Interviewer: How does a minibinder grip a surface that mixes charged arginines with greasy side chains? That is the problem posed by this site on a MarR family winged helix-turn-helix transcriptional regulator from Actinomycetes.

The target: MTGDGAVDAAAKAQELRVAIGRVARRMRQIYAMHDGTGPSFTEVAILVHLAREGPTSPTQLAGRERVTTQAIAAVIRELESRKLVRRAPHPGDGRRTVITITPAGRAVIGDRELAVMSGLVRALEDAFNVTERRRLETVTPLLNRLADMM

The starting binder: SKRIEEIYEKLNEEQKEQLEDAVKMLEKVYEQNGGEITYMMVEAAYEINFGDLSGLSKEQKEEIIDALYEEFQ

Structure prediction before any mutation:
Amino acid sequence: MTGDGAVDAAAKAQELRVAIGRVARRMRQIYAMHDGTGPSFTEVAILVHLAREGPTSPTQLAGRERVTTQAIAAVIRELESRKLVRRAPHPGDGRRTVITITPAGRAVIGDRELAVMSGLVRALEDAFNVTERRRLETVTPLLNRLADMM
Amino acid sequence: SKRIEEIYEKLNEEQKEQLEDAVKMLEKVYEQNGGEITYMMVEAAYEINFGDLSGLSKEQKEEIIDALYEEFQ
């Protein structure tokens, strides 16, 4: 591959990167803005962490979210008032507490995951014909292979 | 605002889209949250819309977050 071929390949790679990034950004936006009466951005981030990593102290949550312990305490109180999390004794020191996700908290995550899926399905149905949808669907293993080789 | 506009003009096209989306998101949150935007909400909006590979320095990130926070006060 010489100069003109390398420049063309780099330009195509850049176009692909931007397109992938735009789709990923749209999915993050749907996830974050789902449910106008539900938990805030920060509240959802805490729920996702608890679901993935398990019980976590308020101090650890503040460090992870890069906020003060006072700021995180307010968010935890709101989540607790909605019964999305609960306090439990720290397993190594009963005077300390950890925050755990509840089944209702897990349902919030699930609803947002469904909202992302529904948004994608609706976009495919509304803006693509059958041939275009088939073409886009066949791209999935190519994108997976690209990710593996990077 | 002037600060947001000055930042916007220095960004590349991809970063301009990311900033536009962050502003739109915060406008919607502002309306949904009774006209209140916290610093934590702005940080979250930044992370959602710019991500880790935006090409922006830590200093630029902090400047954008601060400017967005000011915009909604």

Designer: Its second helix offers acids to the target's arginines, while its third lies against hydrophobic residues. All structures and binding outcomes here are computed, not measured. Each variant is compared with the parent, the best design so far. Replaced residues belong to the binder, and their contact partners to the target.

Interviewer: Take E14→A, M25→L and K28→R. In helix 2, E14 pairs with R17, M25 lies against Q29, M33 and F41, and K28 against M33. Is this predicted to improve on the parent?

Designer: No, it is a large step backward. The model finds no reliable binding arrangement. Losing a salt bridge could contribute, but the replacements cannot be judged separately.

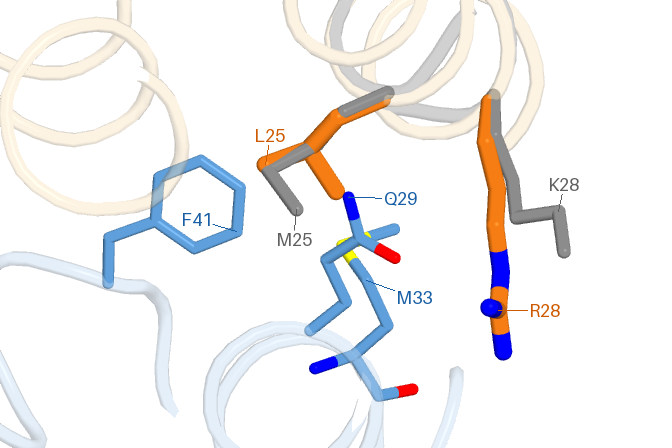
M25→L and K28→R overlaid on the parent's pose near target Q29, M33 and F41, with old side chains gray, new ones orange and target residues blue. The close-ups each come from a single predicted structure, whose polar contacts are dashed; a bond that most other predictions lack is treated as absent in the text.

Interviewer: Consider Q32→E, Y39→K and A44→Y. Q32 grazes M33 and G36; in helix 3, Y39 has no lasting contact and A44 touches F41. Does predicted binding rise?

Designer: Yes, it rises, and this becomes the parent. Y44 spans the target's A32, F41 and A45, while E32 and K39 make little or no contact. The ring plausibly covers surface that alanine cannot reach, though it isn't tested alone.

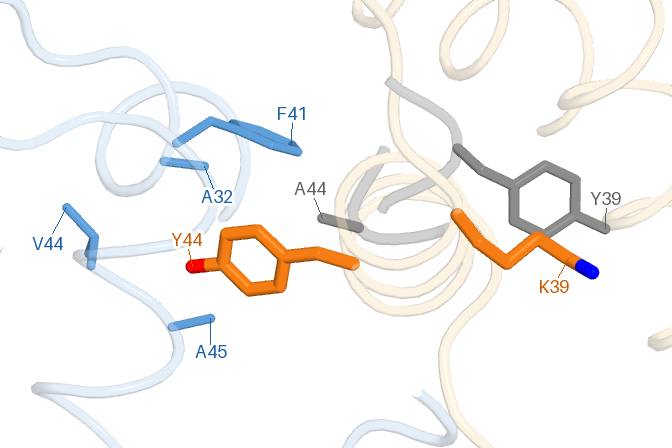
A44→Y and Y39→K with target A32, F41, V44 and A45.

Interviewer: In helix 3, M40 rests on T42, V67, I72 and V75, and M41 on F41. After M40→F and M41→E, is modelled binding preserved, improved or reduced?

Designer: Greatly improved, so both carry forward. F40 nestles among T42, A45, I46, L61 and I72. E41 keeps the F41 contact and hydrogen-bonds to T42. Elsewhere, binder T38 meets target T68, binder E47 pairs with target R52, and binder Y69 hydrogen-bonds to target E65. A rigid ring in a hydrophobic pocket, beside a polar anchor, may seat the whole helix better.

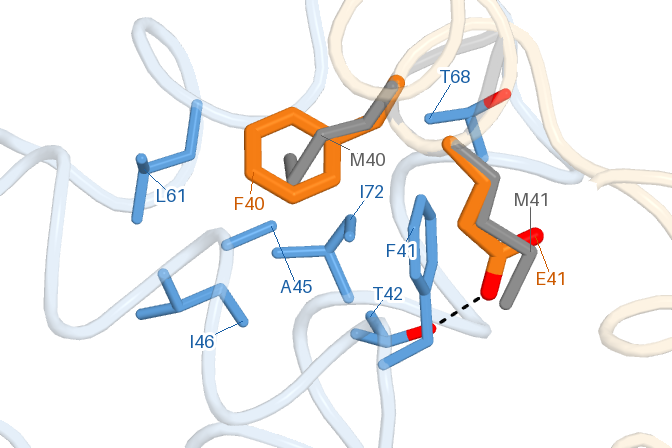
M40→F and M41→E, with the old binder overlaid on the new pose, near target F41, T42, I46, L61 and I72.

Interviewer: What about V29→A, E32→Q and Y69→K? V29 contacts M33 and F41, E32 brushes H34 and F41, and Y69, in helix 4, bonds to E65. Is an improvement predicted?

Designer: No, a major setback. A29 loses M33, Q32 stays marginal, and K69 hardly reaches E65 despite its opposite charge. Thinner packing and the lost hydrogen bond may both matter.

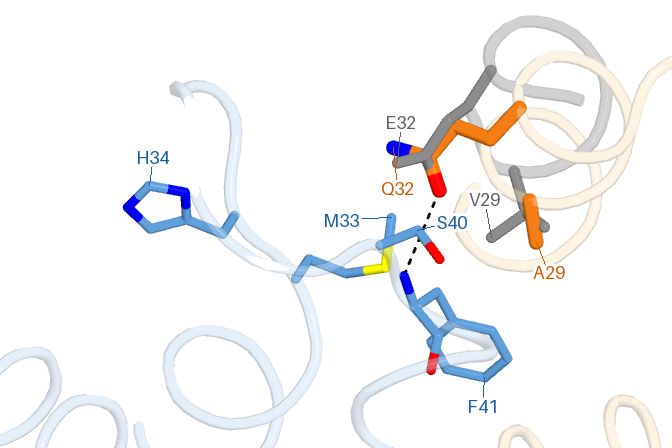
E32→Q and V29→A with target M33, H34, S40 and F41.

Interviewer: With V29→F, E32→N and E41→D, those helix 2 positions change along with the glutamate bonded to T42. Does computed binding rise?

Designer: No, it falls steeply, and the binder shifts. F29 keeps F41 but loses M33, and D41 misses T42. Aspartate retains the charge but may be too short, while the bulky ring could be displacing the helix.

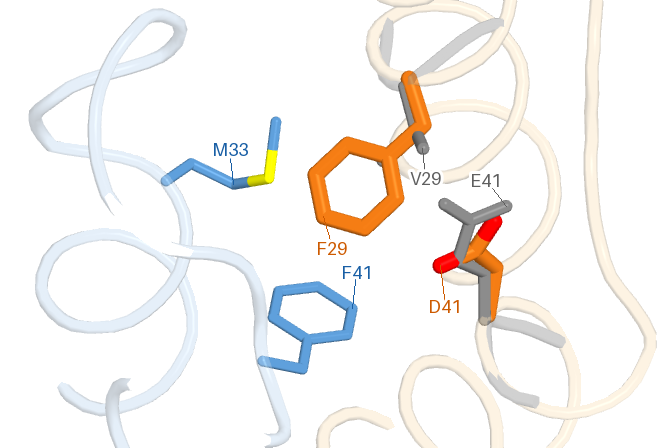
V29→F and E41→D, with the old binder overlaid on the new pose, near target M33 and F41.

Interviewer: Now Q18→E, E32→R and I48→Q. Q18 leans on R25, E32 is peripheral, and I48 lies against R28, Q29 and A32, with a backbone hydrogen bond to R28. How does predicted binding fare?

Designer: It is sharply reduced. Q48 keeps the backbone bond but loses the packing, a likely cost of replacing a hydrophobic side chain. E18 forms no salt bridge with R25, and R32's new bond to the M33 backbone doesn't rescue the variant.

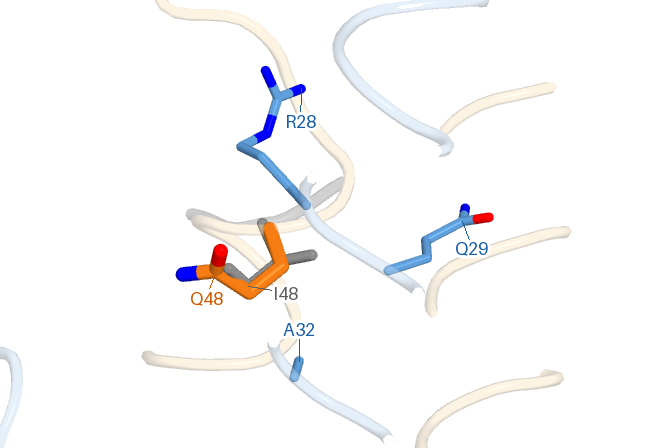
I48→Q with target R28, Q29 and A32.

Interviewer: E14→R, F40→L and E41→A alter the R17 salt bridge, the pocket ring and the T42 hydrogen bond. Does the model favor this over the parent?

Designer: No, it is far behind. R14 puts positive charge beside R17, L40 loses A45, L61 and I72, and A41 cannot bond to T42. Any of these could hurt.

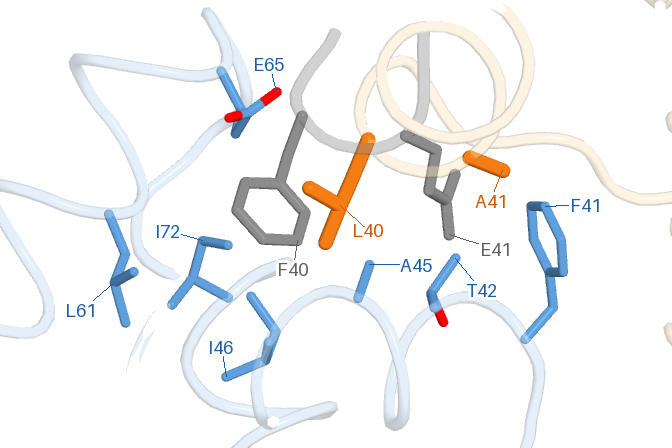
F40→L and E41→A with target F41, T42, I46, L61, E65 and I72.

Interviewer: Take E41→L and G51→R. E41 engages F41 and T42, while G51, in a loop, skims R28. Is binding expected to rise?

Designer: No, it drops heavily. L41 touches both residues but cannot hydrogen-bond, suggesting that packing alone isn't enough. However, R51 also brings like charge near R52 as it settles against R28, so the cause is ambiguous.

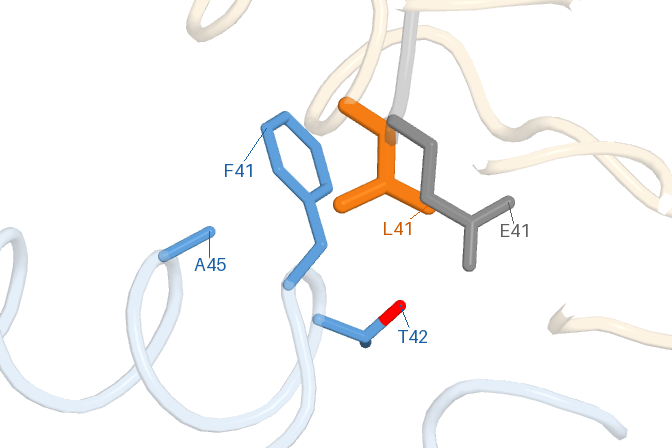
E41→L with target F41, T42 and A45.

Interviewer: Consider V29→I, F40→L and Y44→E. V29 touches M33 and F41, F40 occupies the pocket, and Y44 covers A32, F41 and A45. Is modelled binding preserved, improved or reduced?

Designer: Greatly reduced. I29 loses M33, and L40 touches only T42 and E65. E44 keeps just A45 and approaches the negative E65. Giving up both rings probably strips away much of the hydrophobic fit.

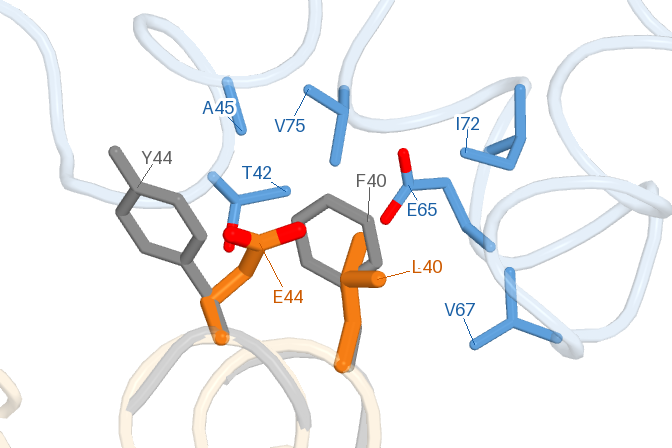
F40→L and Y44→E, with the old binder overlaid on the new pose, near target T42, A45, E65 and I72.

Interviewer: Suppose the pocket ring and the ring over F41 change through F40→M and Y44→R. Is that a predicted improvement?

Designer: No, a step backward. M40 touches E65 instead of the pocket. R44 retains F41 and A45 but loses A32. Flexible chains seem to replace these rings only partly.

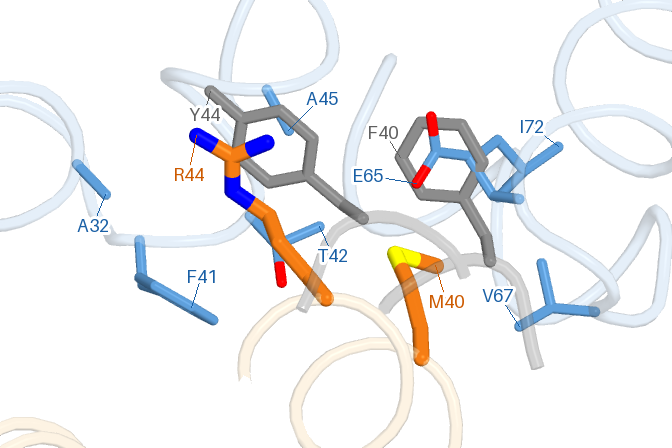
F40→M and Y44→R with target A32, F41, A45, E65 and I72.

Interviewer: F40→V and E47→S change the pocket residue and the helix 3 acid paired with R52. Does computed binding rise?

Designer: No, it falls a long way. V40 reaches only A45 and L61, and S47 loses the salt bridge. Valine is hydrophobic, but probably too small to span the pocket.

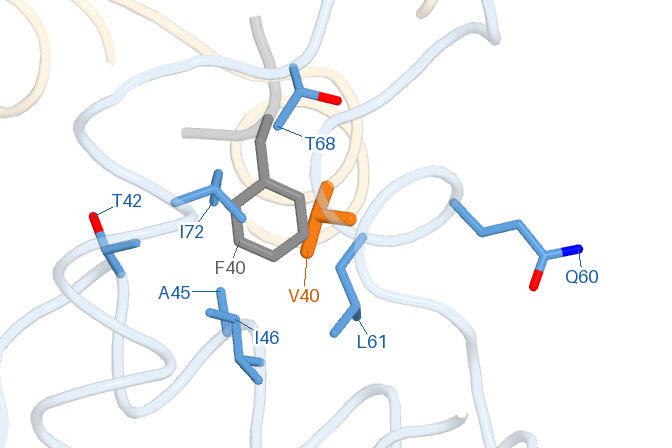
F40→V with target T42, A45, I46, L61 and I72.

Interviewer: What about D21→E, E32→N and F40→H? D21 pairs with R25 and R26 and hydrogen-bonds to Q29, E32 sits at the edge, and F40 in the pocket. What happens to predicted binding?

Designer: It is much reduced. E21 loses R26, and H40 keeps only T42. Binder E41 also loses its bond to target T42. Histidine's smaller, polar ring may be ill suited to these greasy surroundings.

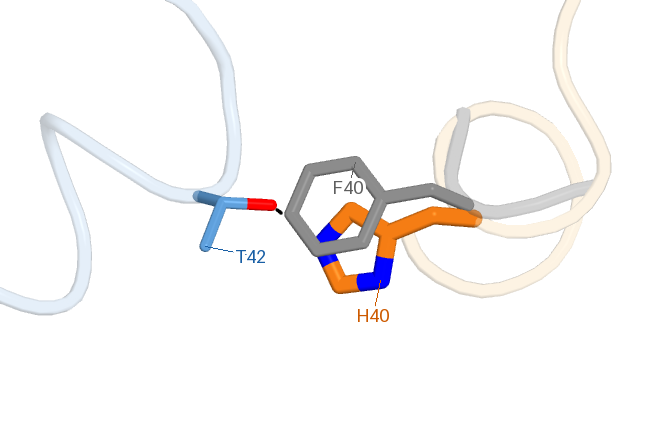
F40→H, with the old binder overlaid on the new pose, beside target T42.

Interviewer: Take E32→L, E41→N and A45→I. Binder E32 and A45 only graze the target near F41, while E41 packs there and bonds to T42. Is this expected to beat the parent?

Designer: No, it is far worse. N41 keeps the hydrogen bond but loses the packing, so the bond alone may not suffice. I45 reaches F41, but binder M25 loses that contact, perhaps through crowding.

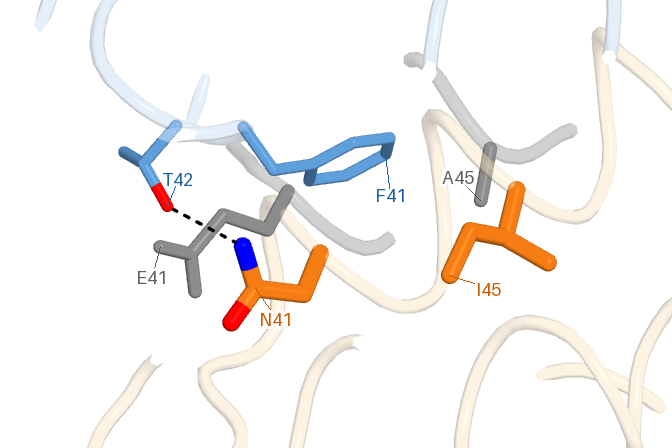
E41→N and A45→I with target F41 and T42.

Interviewer: Now E17→N, E41→I and I48→L. E17 pairs with R22 and R25, E41 bonds to T42, and I48 sits against R28, Q29 and A32. Does modelled binding rise?

Designer: No, it falls sharply, with the binder repositioned. N17 loses its salt bridges, I41 packs without a hydrogen bond, and L48 trades its partners for F41. The polar losses could explain this, so leucine can't be singled out.

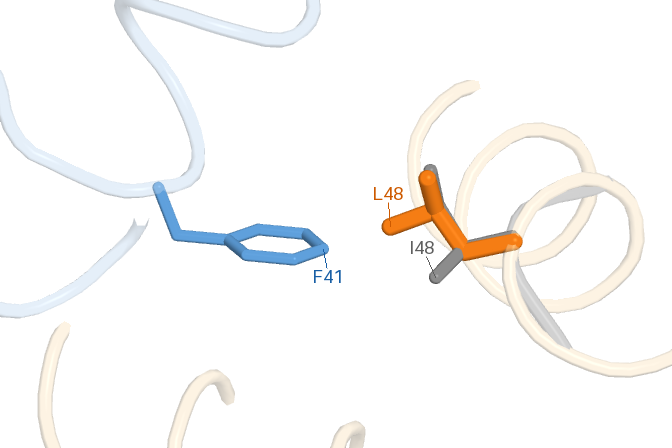
I48→L, with the old binder overlaid on the new pose, beside target F41.

Interviewer: F40→M and Y69→N replace the pocket ring and the tyrosine bonded to E65. Is predicted binding preserved, improved or reduced?

Designer: Strongly reduced. M40 touches only I46, and N69 has no stable contact. Methionine again seems to fill the pocket poorly, and asparagine probably lacks tyrosine's reach.

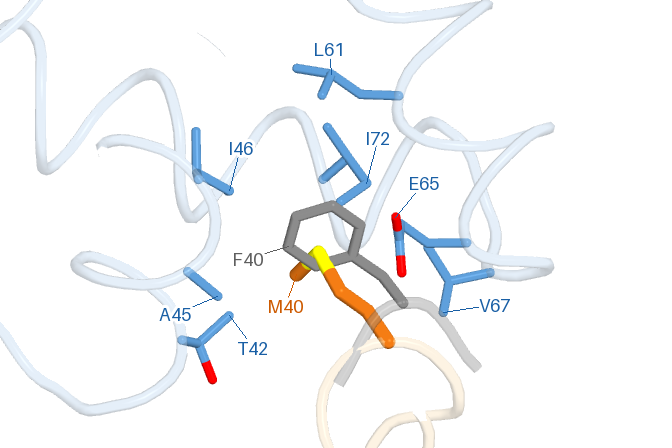
F40→M with target T42, I46, L61 and I72.

Interviewer: Consider K39→R and Y44→R. K39 brushes E65 and T68, while Y44 covers A32, F41 and A45. Is an improvement predicted?

Designer: No, a step backward. R39 only skims R66, and R44 again loses A32. Binder F40 also slips off target I46 and L61, so the tyrosine may help hold its neighbor in place.

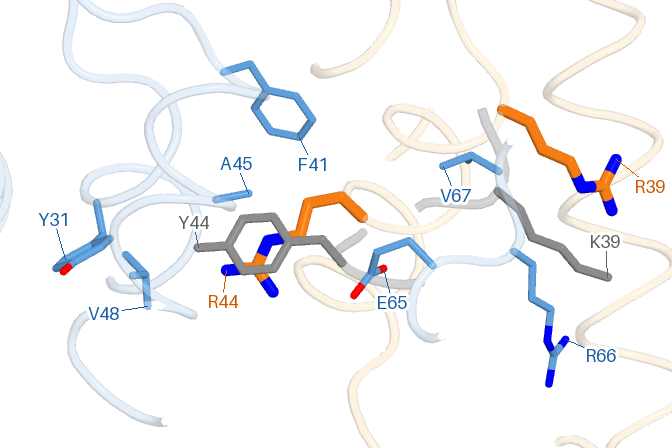
Y44→R and K39→R with target F41, A45, E65 and R66.

Interviewer: With Q18→N, Y44→W and E47→Q, the residues against R25, over A32 and F41, and paired with R52 all change. Does computed binding rise?

Designer: No, it falls. N18 hydrogen-bonds to R25, W44 exchanges A32 for V48, and neutral Q47 loses the salt bridge. That loss could be responsible, so tryptophan's own effect remains uncertain.

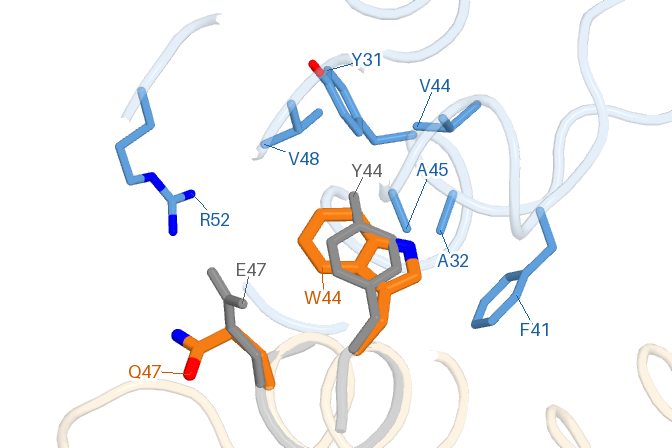
Y44→W and E47→Q with target A32, F41, A45, V48 and R52.

Interviewer: Which design comes out best?

Designer: The one carrying Q32→E, Y39→K, M40→F, M41→E and A44→Y. It is predicted to bind far better than the start, with a confidently modelled interface.

Its sequence: SKRIEEIYEKLNEEQKEQLEDAVKMLEKVYEENGGEITKFEVEYAYEINFGDLSGLSKEQKEEIIDALYEEFQ

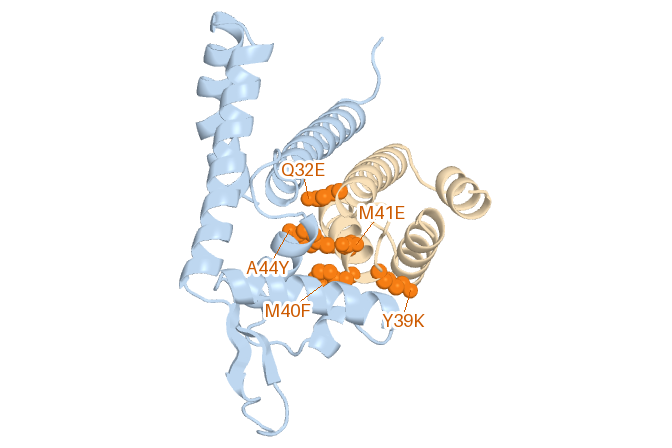
The final complex, with the target pale blue, the binder pale orange and side chains that differ from the start as orange spheres.

Interviewer: What does this target want from a binder?

Designer: The predictions favor a hydrophobic center on helix 3: F40 in the pocket around target I46, L61 and I72, Y44 across target A32, F41 and A45, and I48 against target R28, Q29 and A32. Position 41 appears to need glutamate's ability both to pack and to bond to target T42. Binder M25 and V29 cover target M33 and F41. Around these, acids at 14, 17, 21 and 47 meet the target's arginines, and Y69 reaches target E65.

Since replacements come in groups, these preferences are inferences. The predictions argue against smaller, flexible or polar residues at 40, charged ones at 44, removing those acids, and placing positive charge beside target R17 or R52.